# Substitutions in a nanobody against a stress-response A/B barrel protein

The surface this nanobody covers is made of two helical stretches and the loop that follows the first of them. It belongs to a stress-response A/B barrel domain-containing protein from Allocatelliglobosispora scoriae, and the sequence shown may be a single domain of that protein. All structures and binding effects here are model predictions, so experiments could tell a different story.

Target sequence: MTFADVSDAAKAKDLLEGLVGAVPQIRTLDVRLDELKTPVSAHLCLTTTHDDAAGLVGYQEHPAHLEVAVWLKPRLAARTVVDYTS

Starting nanobody (VHH, 119 residues): QVQLVESGGGLVQAGGSLRLSCAASGYTEHILNYGWYRQAPGKERELVAGIFAGGPYPYYADSVKGRFTISRDNAKNTVYLQMNSLKPEDTAVYYCAALARRGGLDRYWGQGTQVTVSS

This is the structural model for those sequences.
């Protein structure tokens, strides 16, 4: 995730970490802020794990996640997603 | 640590209202999220409402949206749940929860308060 205002990344971390325990479909959640700040660096990386595809959908549709998404959307300059099964 | 104490539960007729309170004490500075959950007999604990500490960002389960309102008073470290238009299916033990960052992420629970809605 890349923010229009980089100072929003810290608040995004707080909001995203607030999903832990509130969203039962999250198996693990990790939020990291970028440290190197190169021209190709994003600002924040969110990693979540779920039990299956239904768990991922339940997470995405959960009221707490939707509220965080409402806050994030207007503040993001860029977002890239990779989803995979492991 | 963080301690949570719920109050305001009781018996009420269908269509009535109750206001639950959750007083937080201890190390409350790094709380990220407050939530109200409920558990009816023979059912799993479910989300009712939550609020992010970083602002007035409330969220609700679909079953209570429009009827329940979560709010907080930062000066008192207290979270409220205003429950209107109560239905018998709202009968449950209601729990307050808080998620705090203190090195790791720790979740704290109150002991619960009984809400009973008679038809």

Residues are numbered sequentially along each chain, without an antibody numbering scheme. In the starting model, the binder's CDR1 and CDR3 loops meet the target between D14 and G21, while CDR2 spans both helical stretches, reaching from target K11 and L15 across to E67 and W71. Each variant is made from, and compared with, the baseline, meaning the best design so far.

## Variant 1: L99→S

True or false: compared with the starting design, L99→S in CDR3 changes binding to the target very little.

Prediction: False; binding improves. Binder L99 rests against target G18 and V20, where the first helical stretch runs into the loop. Serine gives up that packing and forms a hydrogen bond to the backbone of V20. Elsewhere, binder framework residue L47 comes into contact with target P63. Backbone groups at the end of a helix often lack partners, which may be why a small hydroxyl suits this spot. S99 joins the baseline.

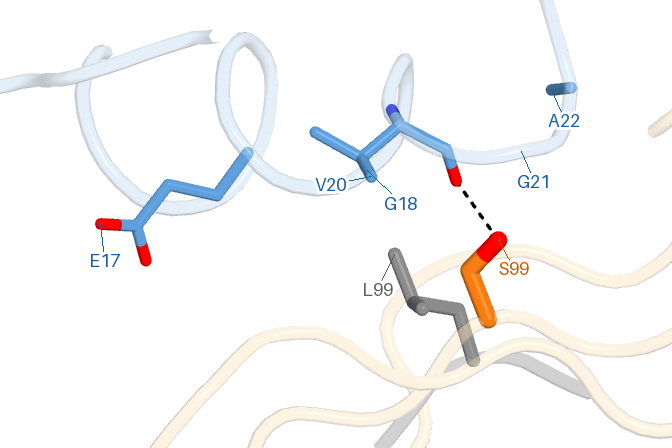
L99→S is shown near target G18, V20 and G21, with the old side chain in gray, the new one in orange and the target's residues in blue. In every panel, a dashed line is a polar contact in that particular model; only those that persist from model to model count as bonds in the text.

## Variant 2: L105→I

What's the verdict on L105→I in CDR3?

Prediction: Favourable, with stronger binding. Leucine and isoleucine both lie against target E17 and V20, so the contacts alone do not explain the gain. Isoleucine is the same size but branches closer to the backbone, and it may simply fit this patch more snugly. I105 is carried forward.

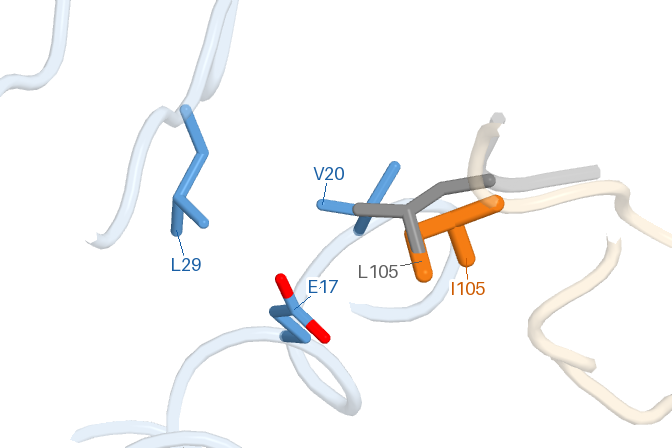
L105→I is shown with target E17, V20 and L29.

## Variant 3: R101→G

Is R101→G in CDR3 an upgrade over the baseline for binding?

Prediction: No, it's a large downgrade. Binder R101 forms salt bridges with target D14 and E17, acidic residues about a helical turn apart. Glycine has no side chain to offer them, and the variant cannot be placed on the target with confidence. Losing the charge pairing is the likely cause, though a more flexible CDR3 could add to it. The baseline keeps R101.

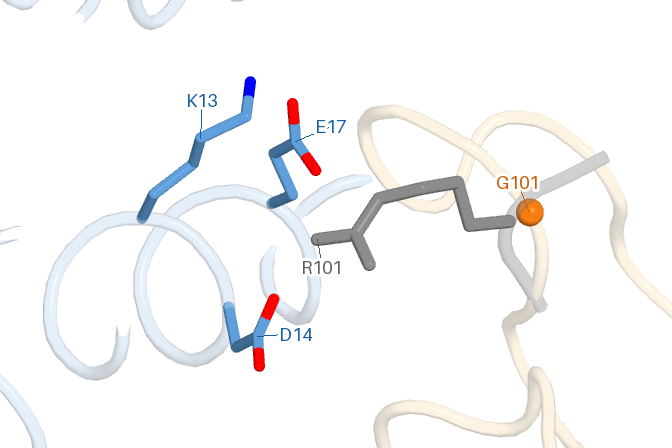
R101→G is overlaid on the earlier design's pose, beside target K13, D14 and E17.

## Variant 4: G54→Y

True or false: G54→Y in CDR2 would cost the binder some of its binding to the target.

Prediction: False; it gains binding. Binder G54 meets the target through a hydrogen bond from its own backbone to K11. Tyrosine instead lays a side chain against target K11, L15 and W71, while binder Y57 loses its hydrogen bond and packing with K11. Covering the nonpolar surface of the leucine, the tryptophan and the lysine's stem seems to outweigh those losses. Y54 enters the baseline.

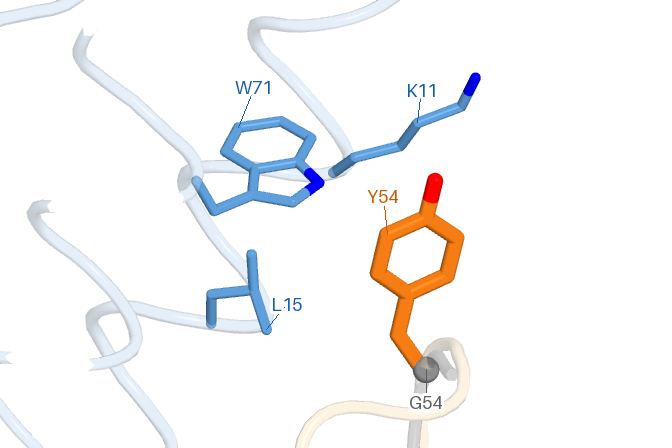
G54→Y is shown with target K11, L15 and W71.

## Variant 5: R107→K

True or false: compared with the baseline, R107→K in CDR3 makes little difference to binding.

Prediction: False; binding deteriorates sharply. Binder R107 hydrogen-bonds to the backbone of target G21 and lies against G21 and A22. Lysine keeps the charge and the G21 interactions, but the A22 contact disappears, as does the hydrogen bond from binder S99 to target V20. This suggests that arginine's longer reach and flat end help seat CDR3 on the target loop in a way that charge alone cannot. R107 stays.

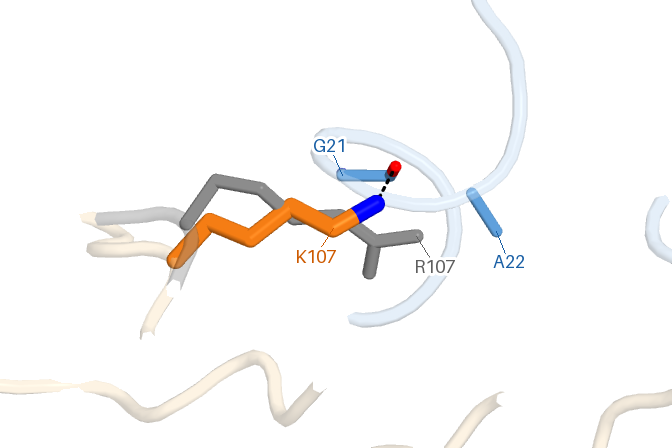
R107→K is shown beside target G21 and A22.

## Variant 6: L32→N

What's the verdict on L32→N in CDR1?

Prediction: Unfavourable, with much weaker binding. Binder L32 sits against target D14, E17 and G18, and with asparagine there the complex has no reliable modelled arrangement. Although the patch is acidic, leucine probably uses its carbon atoms, along the stems of the acidic side chains and over the glycine. A polar amide would be a poor match for that surface. The baseline retains L32.

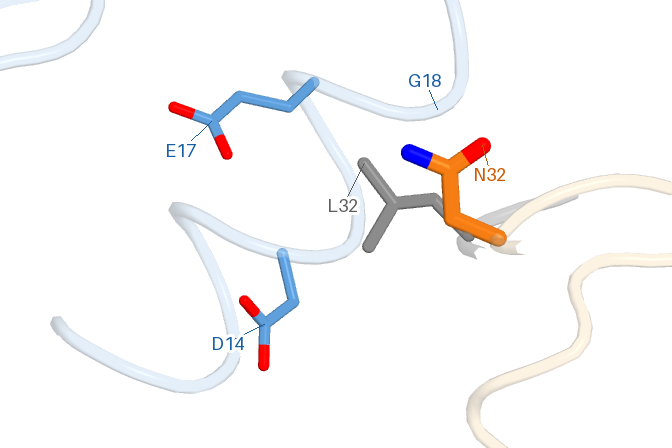
L32→N is shown with target D14, E17 and G18.

## Variant 7: N33→P

Does N33→P in CDR1 improve on the baseline's binding?

Prediction: No, it's a major step down. Binder N33 touches target G18, whereas the proline variant's position on the target is too uncertain for its contacts to be read. Proline restricts the backbone and removes an amide hydrogen, so it may distort CDR1 right beside L32. The result may therefore say more about loop shape than about a need for asparagine. N33 is kept.

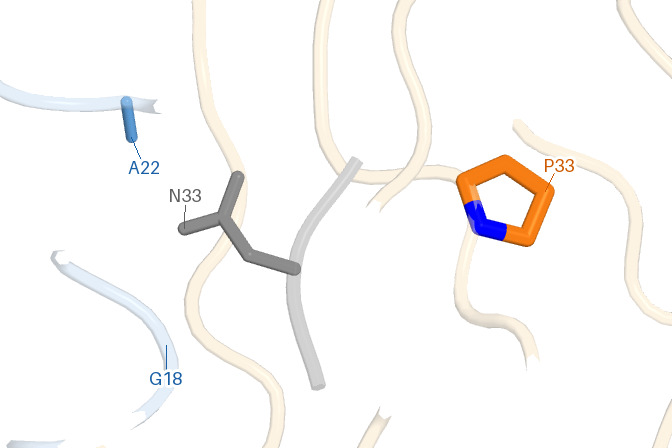
N33→P is overlaid on the earlier design's pose, near target G18 and A22.

## Variant 8: F52→M

True or false: F52→M in CDR2 would weaken the binder's hold on the target.

Prediction: True, and a great deal of binding is lost. Binder F52 bridges the helical stretches, contacting target L15, G18 and L19 on one side and A64, E67 and V68 on the other. Methionine reaches only L15. Its neighbours change too: binder Y54 trades target W71 for D14, and binder Y57 stops packing against E67. A slim, flexible chain apparently cannot fill the space as a broad ring does, even though both are hydrophobic. F52 remains.

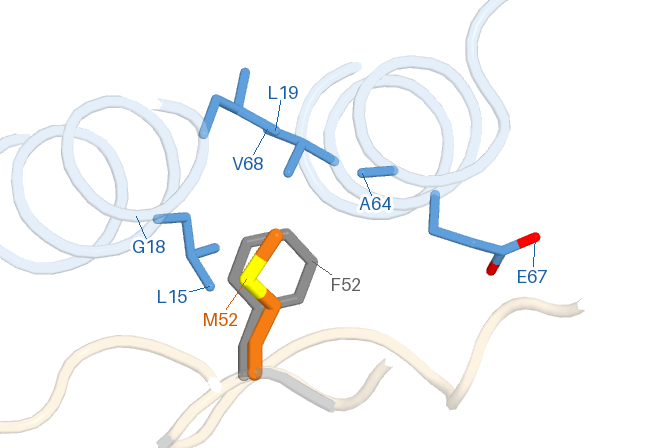
F52→M is shown among target L15, G18, L19, A64, E67 and V68.

## Variant 9: I105→F

True or false: I105→F in CDR3 leaves binding about where the baseline has it.

Prediction: False; binding weakens. Phenylalanine contacts target E17 and V20, just as isoleucine does. Around it, binder R101 gains packing against E17, but binder L32 loses target D14 and binder R107 loses target A22. The larger ring may nudge these neighbours out of place. Since leucine, isoleucine and phenylalanine all touch the same residues, shape seems to be what separates them. I105 stays.

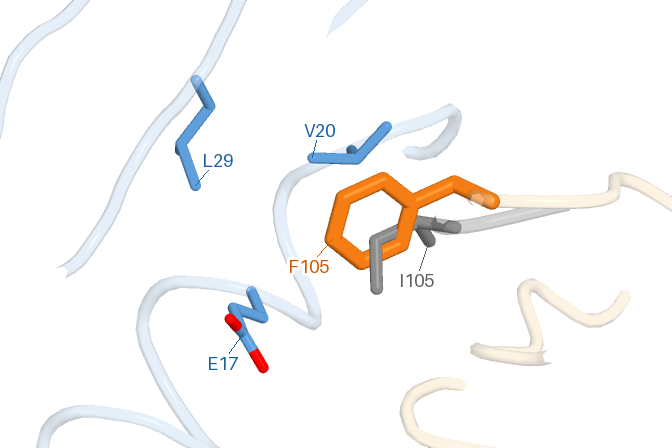
I105→F is shown with target E17, V20 and L29.

## Variant 10: Y57→W

What's the verdict on Y57→W in CDR2?

Prediction: Strongly unfavourable, with far weaker binding. Binder Y57 lies against target E67 and W71 and hydrogen-bonds to W71, while tryptophan only grazes E67. Binder Y54 also loses its packing with target K11, L15 and W71, making a backbone hydrogen bond to K11 instead, and binder P56 comes against target L15 and E67. The bulkier ring, which lacks tyrosine's hydroxyl, appears to rearrange how CDR2 sits. The baseline keeps Y57.

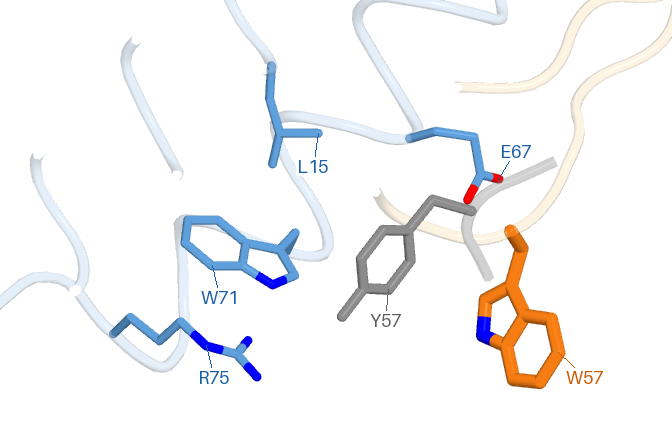
Y57→W is shown with target L15, E67, W71 and R75.

## Variant 11: L32→H

Is L32→H in CDR1 an upgrade over the baseline for binding?

Prediction: No, it's a steep downgrade. Leucine's packing against target D14, E17 and G18 gives way to a complex with no dependable geometry. Histidine might look like a partner for the acidic residues, but it is mostly uncharged at neutral pH, and its flat, polar ring probably replaces a branched hydrocarbon poorly. L32 is retained.

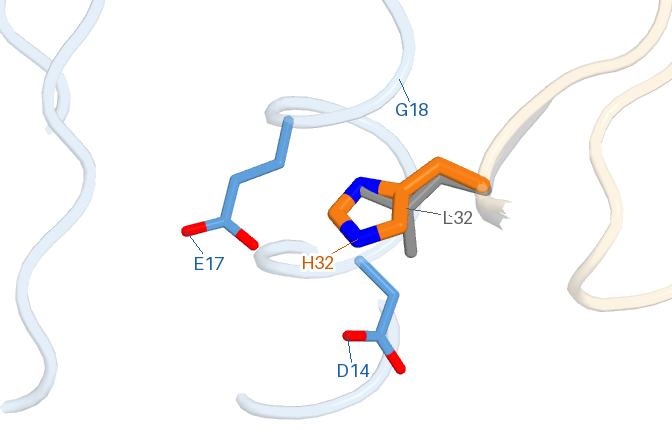
L32→H is shown beside target D14, E17 and G18.

## Variant 12: Y54→L and P56→G

True or false: making Y54→L and P56→G together in CDR2 would cost the binder some binding.

Prediction: False; binding is gained. Binder L54 still covers target K11 and L15, though it lacks tyrosine's contact with W71. Position 56 makes no consistent contact with the target as either proline or glycine, so the contacts do not account for the improvement. Leucine may fit the nonpolar patch well enough while glycine lets the loop relax, but neither substitution is tested alone and neither can take the credit. Both pass into the baseline.

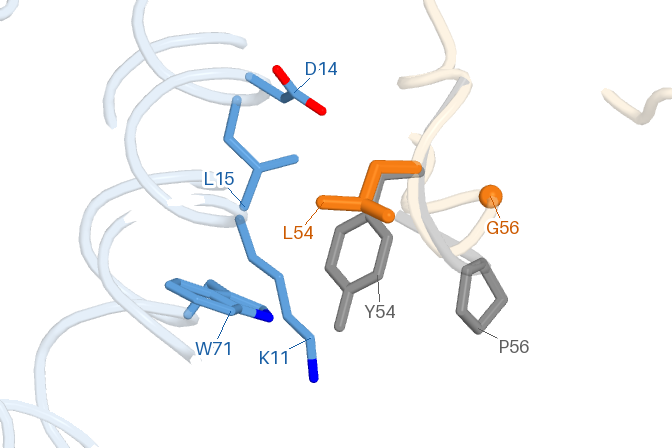
Y54→L and P56→G are shown with target K11, D14, L15 and W71.

## Variant 13: L32→W

True or false: compared with the baseline, L32→W in CDR1 hardly changes binding.

Prediction: False; binding falls a long way. Binder L32 fits against target D14, E17 and G18, but the tryptophan variant yields no trustworthy placement. Tryptophan offers plenty of nonpolar surface, so the likely trouble is its bulk so close to the helix. Together with asparagine and histidine, it points to a site that needs both moderate size and nonpolar character. L32 stays.

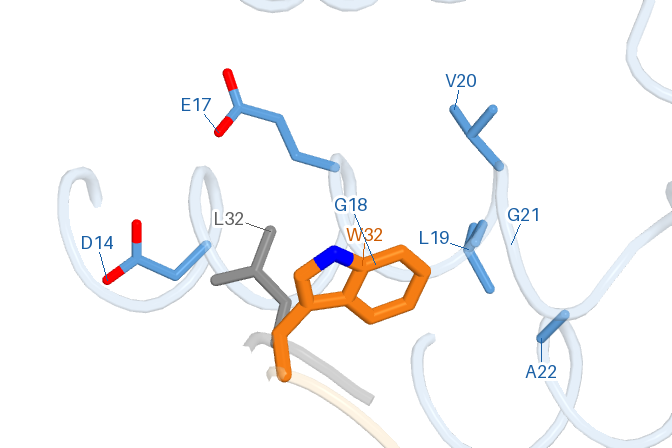
L32→W is shown with target D14 and the stretch from E17 to A22.

## Variant 14: Y59→D

What's the verdict on Y59→D in CDR2?

Prediction: Unfavourable, with a large drop in binding. Binder Y59 covers target P63 and A64 at the start of the second helical stretch. With aspartate, it is unclear where the binder sits at all. A short, charged side chain probably cannot cover these nonpolar residues, and it brings negative charge toward an already acidic surface. Y59 is kept.

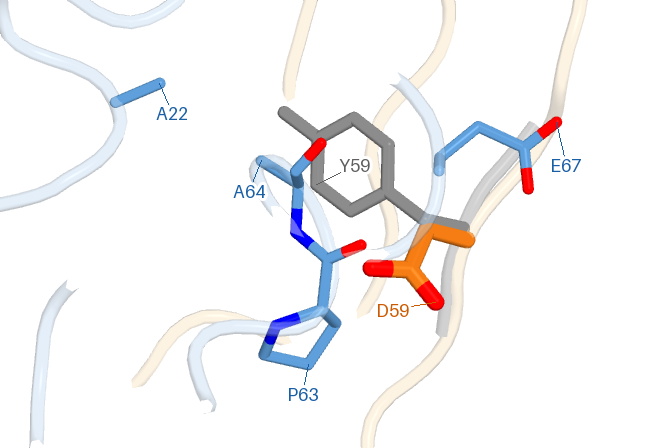
Y59→D is overlaid on the earlier design's pose, near target A22, P63, A64 and E67.

## Variant 15: Y57→A

Is Y57→A in CDR2 a step up from the baseline for binding?

Prediction: No, it's a downgrade. Alanine gives up tyrosine's packing against target E67 and W71 and its hydrogen bond to W71, making a hydrogen bond from its own backbone to E67 instead. Binder L54 also comes away from target K11 and L15. Both the larger tryptophan and the smaller alanine disturb position 54, which suggests that Y57 helps hold this part of the loop in place. Y57 remains.

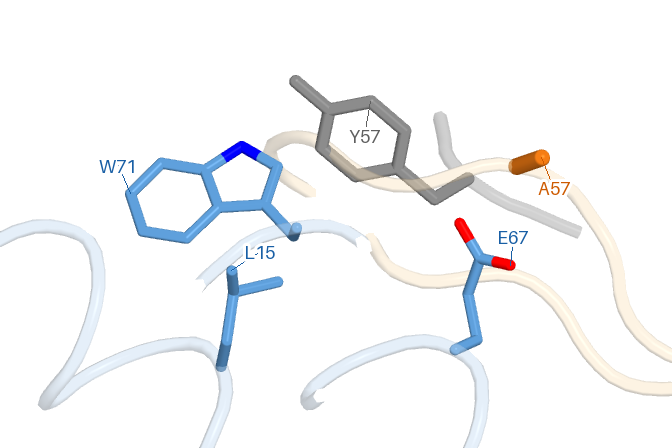
Y57→A is shown with target L15, E67 and W71.

## Variant 16: Y59→F and R107→N

True or false: pairing Y59→F in CDR2 with R107→N in CDR3 would cost the binder some of its binding.

Prediction: True, and the loss is large. Binder F59 keeps tyrosine's contacts with target P63 and A64 and adds A22. Binder N107 only brushes target G21, without arginine's hydrogen bond there or its contact with A22. Binder S99 loses its hydrogen bond to target V20, and binder N33 switches from packing against target G18 to bonding with its backbone. The resemblance to R107→K makes position 107 the likelier cause, but the two effects cannot be separated here. Neither substitution is adopted.

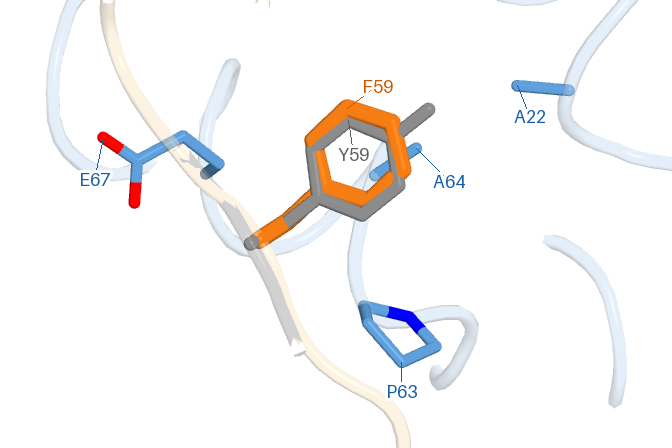
Y59→F is shown with target A22, P63, A64 and E67.

## The resulting design

The best design overall is variant 12, which differs from the start by G54→L, P56→G, L99→S and L105→I. It is predicted to bind far better than the starting nanobody, and its interface is modelled with confidence.

Final sequence: QVQLVESGGGLVQAGGSLRLSCAASGYTEHILNYGWYRQAPGKERELVAGIFALGGYPYYADSVKGRFTISRDNAKNTVYLQMNSLKPEDTAVYYCAASARRGGIDRYWGQGTQVTVSS

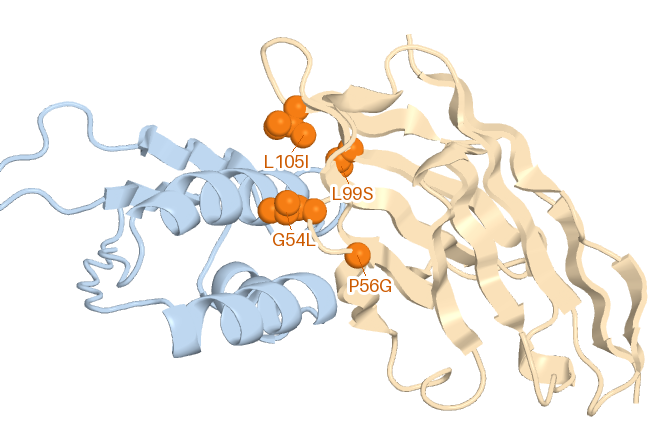
The whole final complex is shown with the target in pale blue, the binder in pale orange and the side chains that differ from the start as orange spheres.

## What does this target want from a binder?

In CDR2, the predictions favor phenylalanine at binder position 52 to bridge the helical stretches, tyrosine at 57 against target E67 and W71, and a ring at 59, with tyrosine the supported choice, over target P63 and A64. They also favor a side chain at 54 that covers target K11 and L15, with leucine doing best when accompanied by glycine at 56.

Along the first helical stretch and its loop, the predictions favor leucine at binder position 32 and isoleucine at 105 for close packing, and arginine at 101 to pair with target D14 and E17. Binder S99 and R107 supply hydrogen bonds to the target backbone at V20 and G21.

The substitutions to avoid, on these predictions, are polar or oversized residues at binder position 32, proline at 33, methionine at 52, tryptophan or alanine at 57, aspartate at 59, glycine at 101 and phenylalanine at 105. Even lysine for arginine at 107 is expected to weaken binding greatly, so a replacement here should be judged by its shape and reach as well as its chemical class.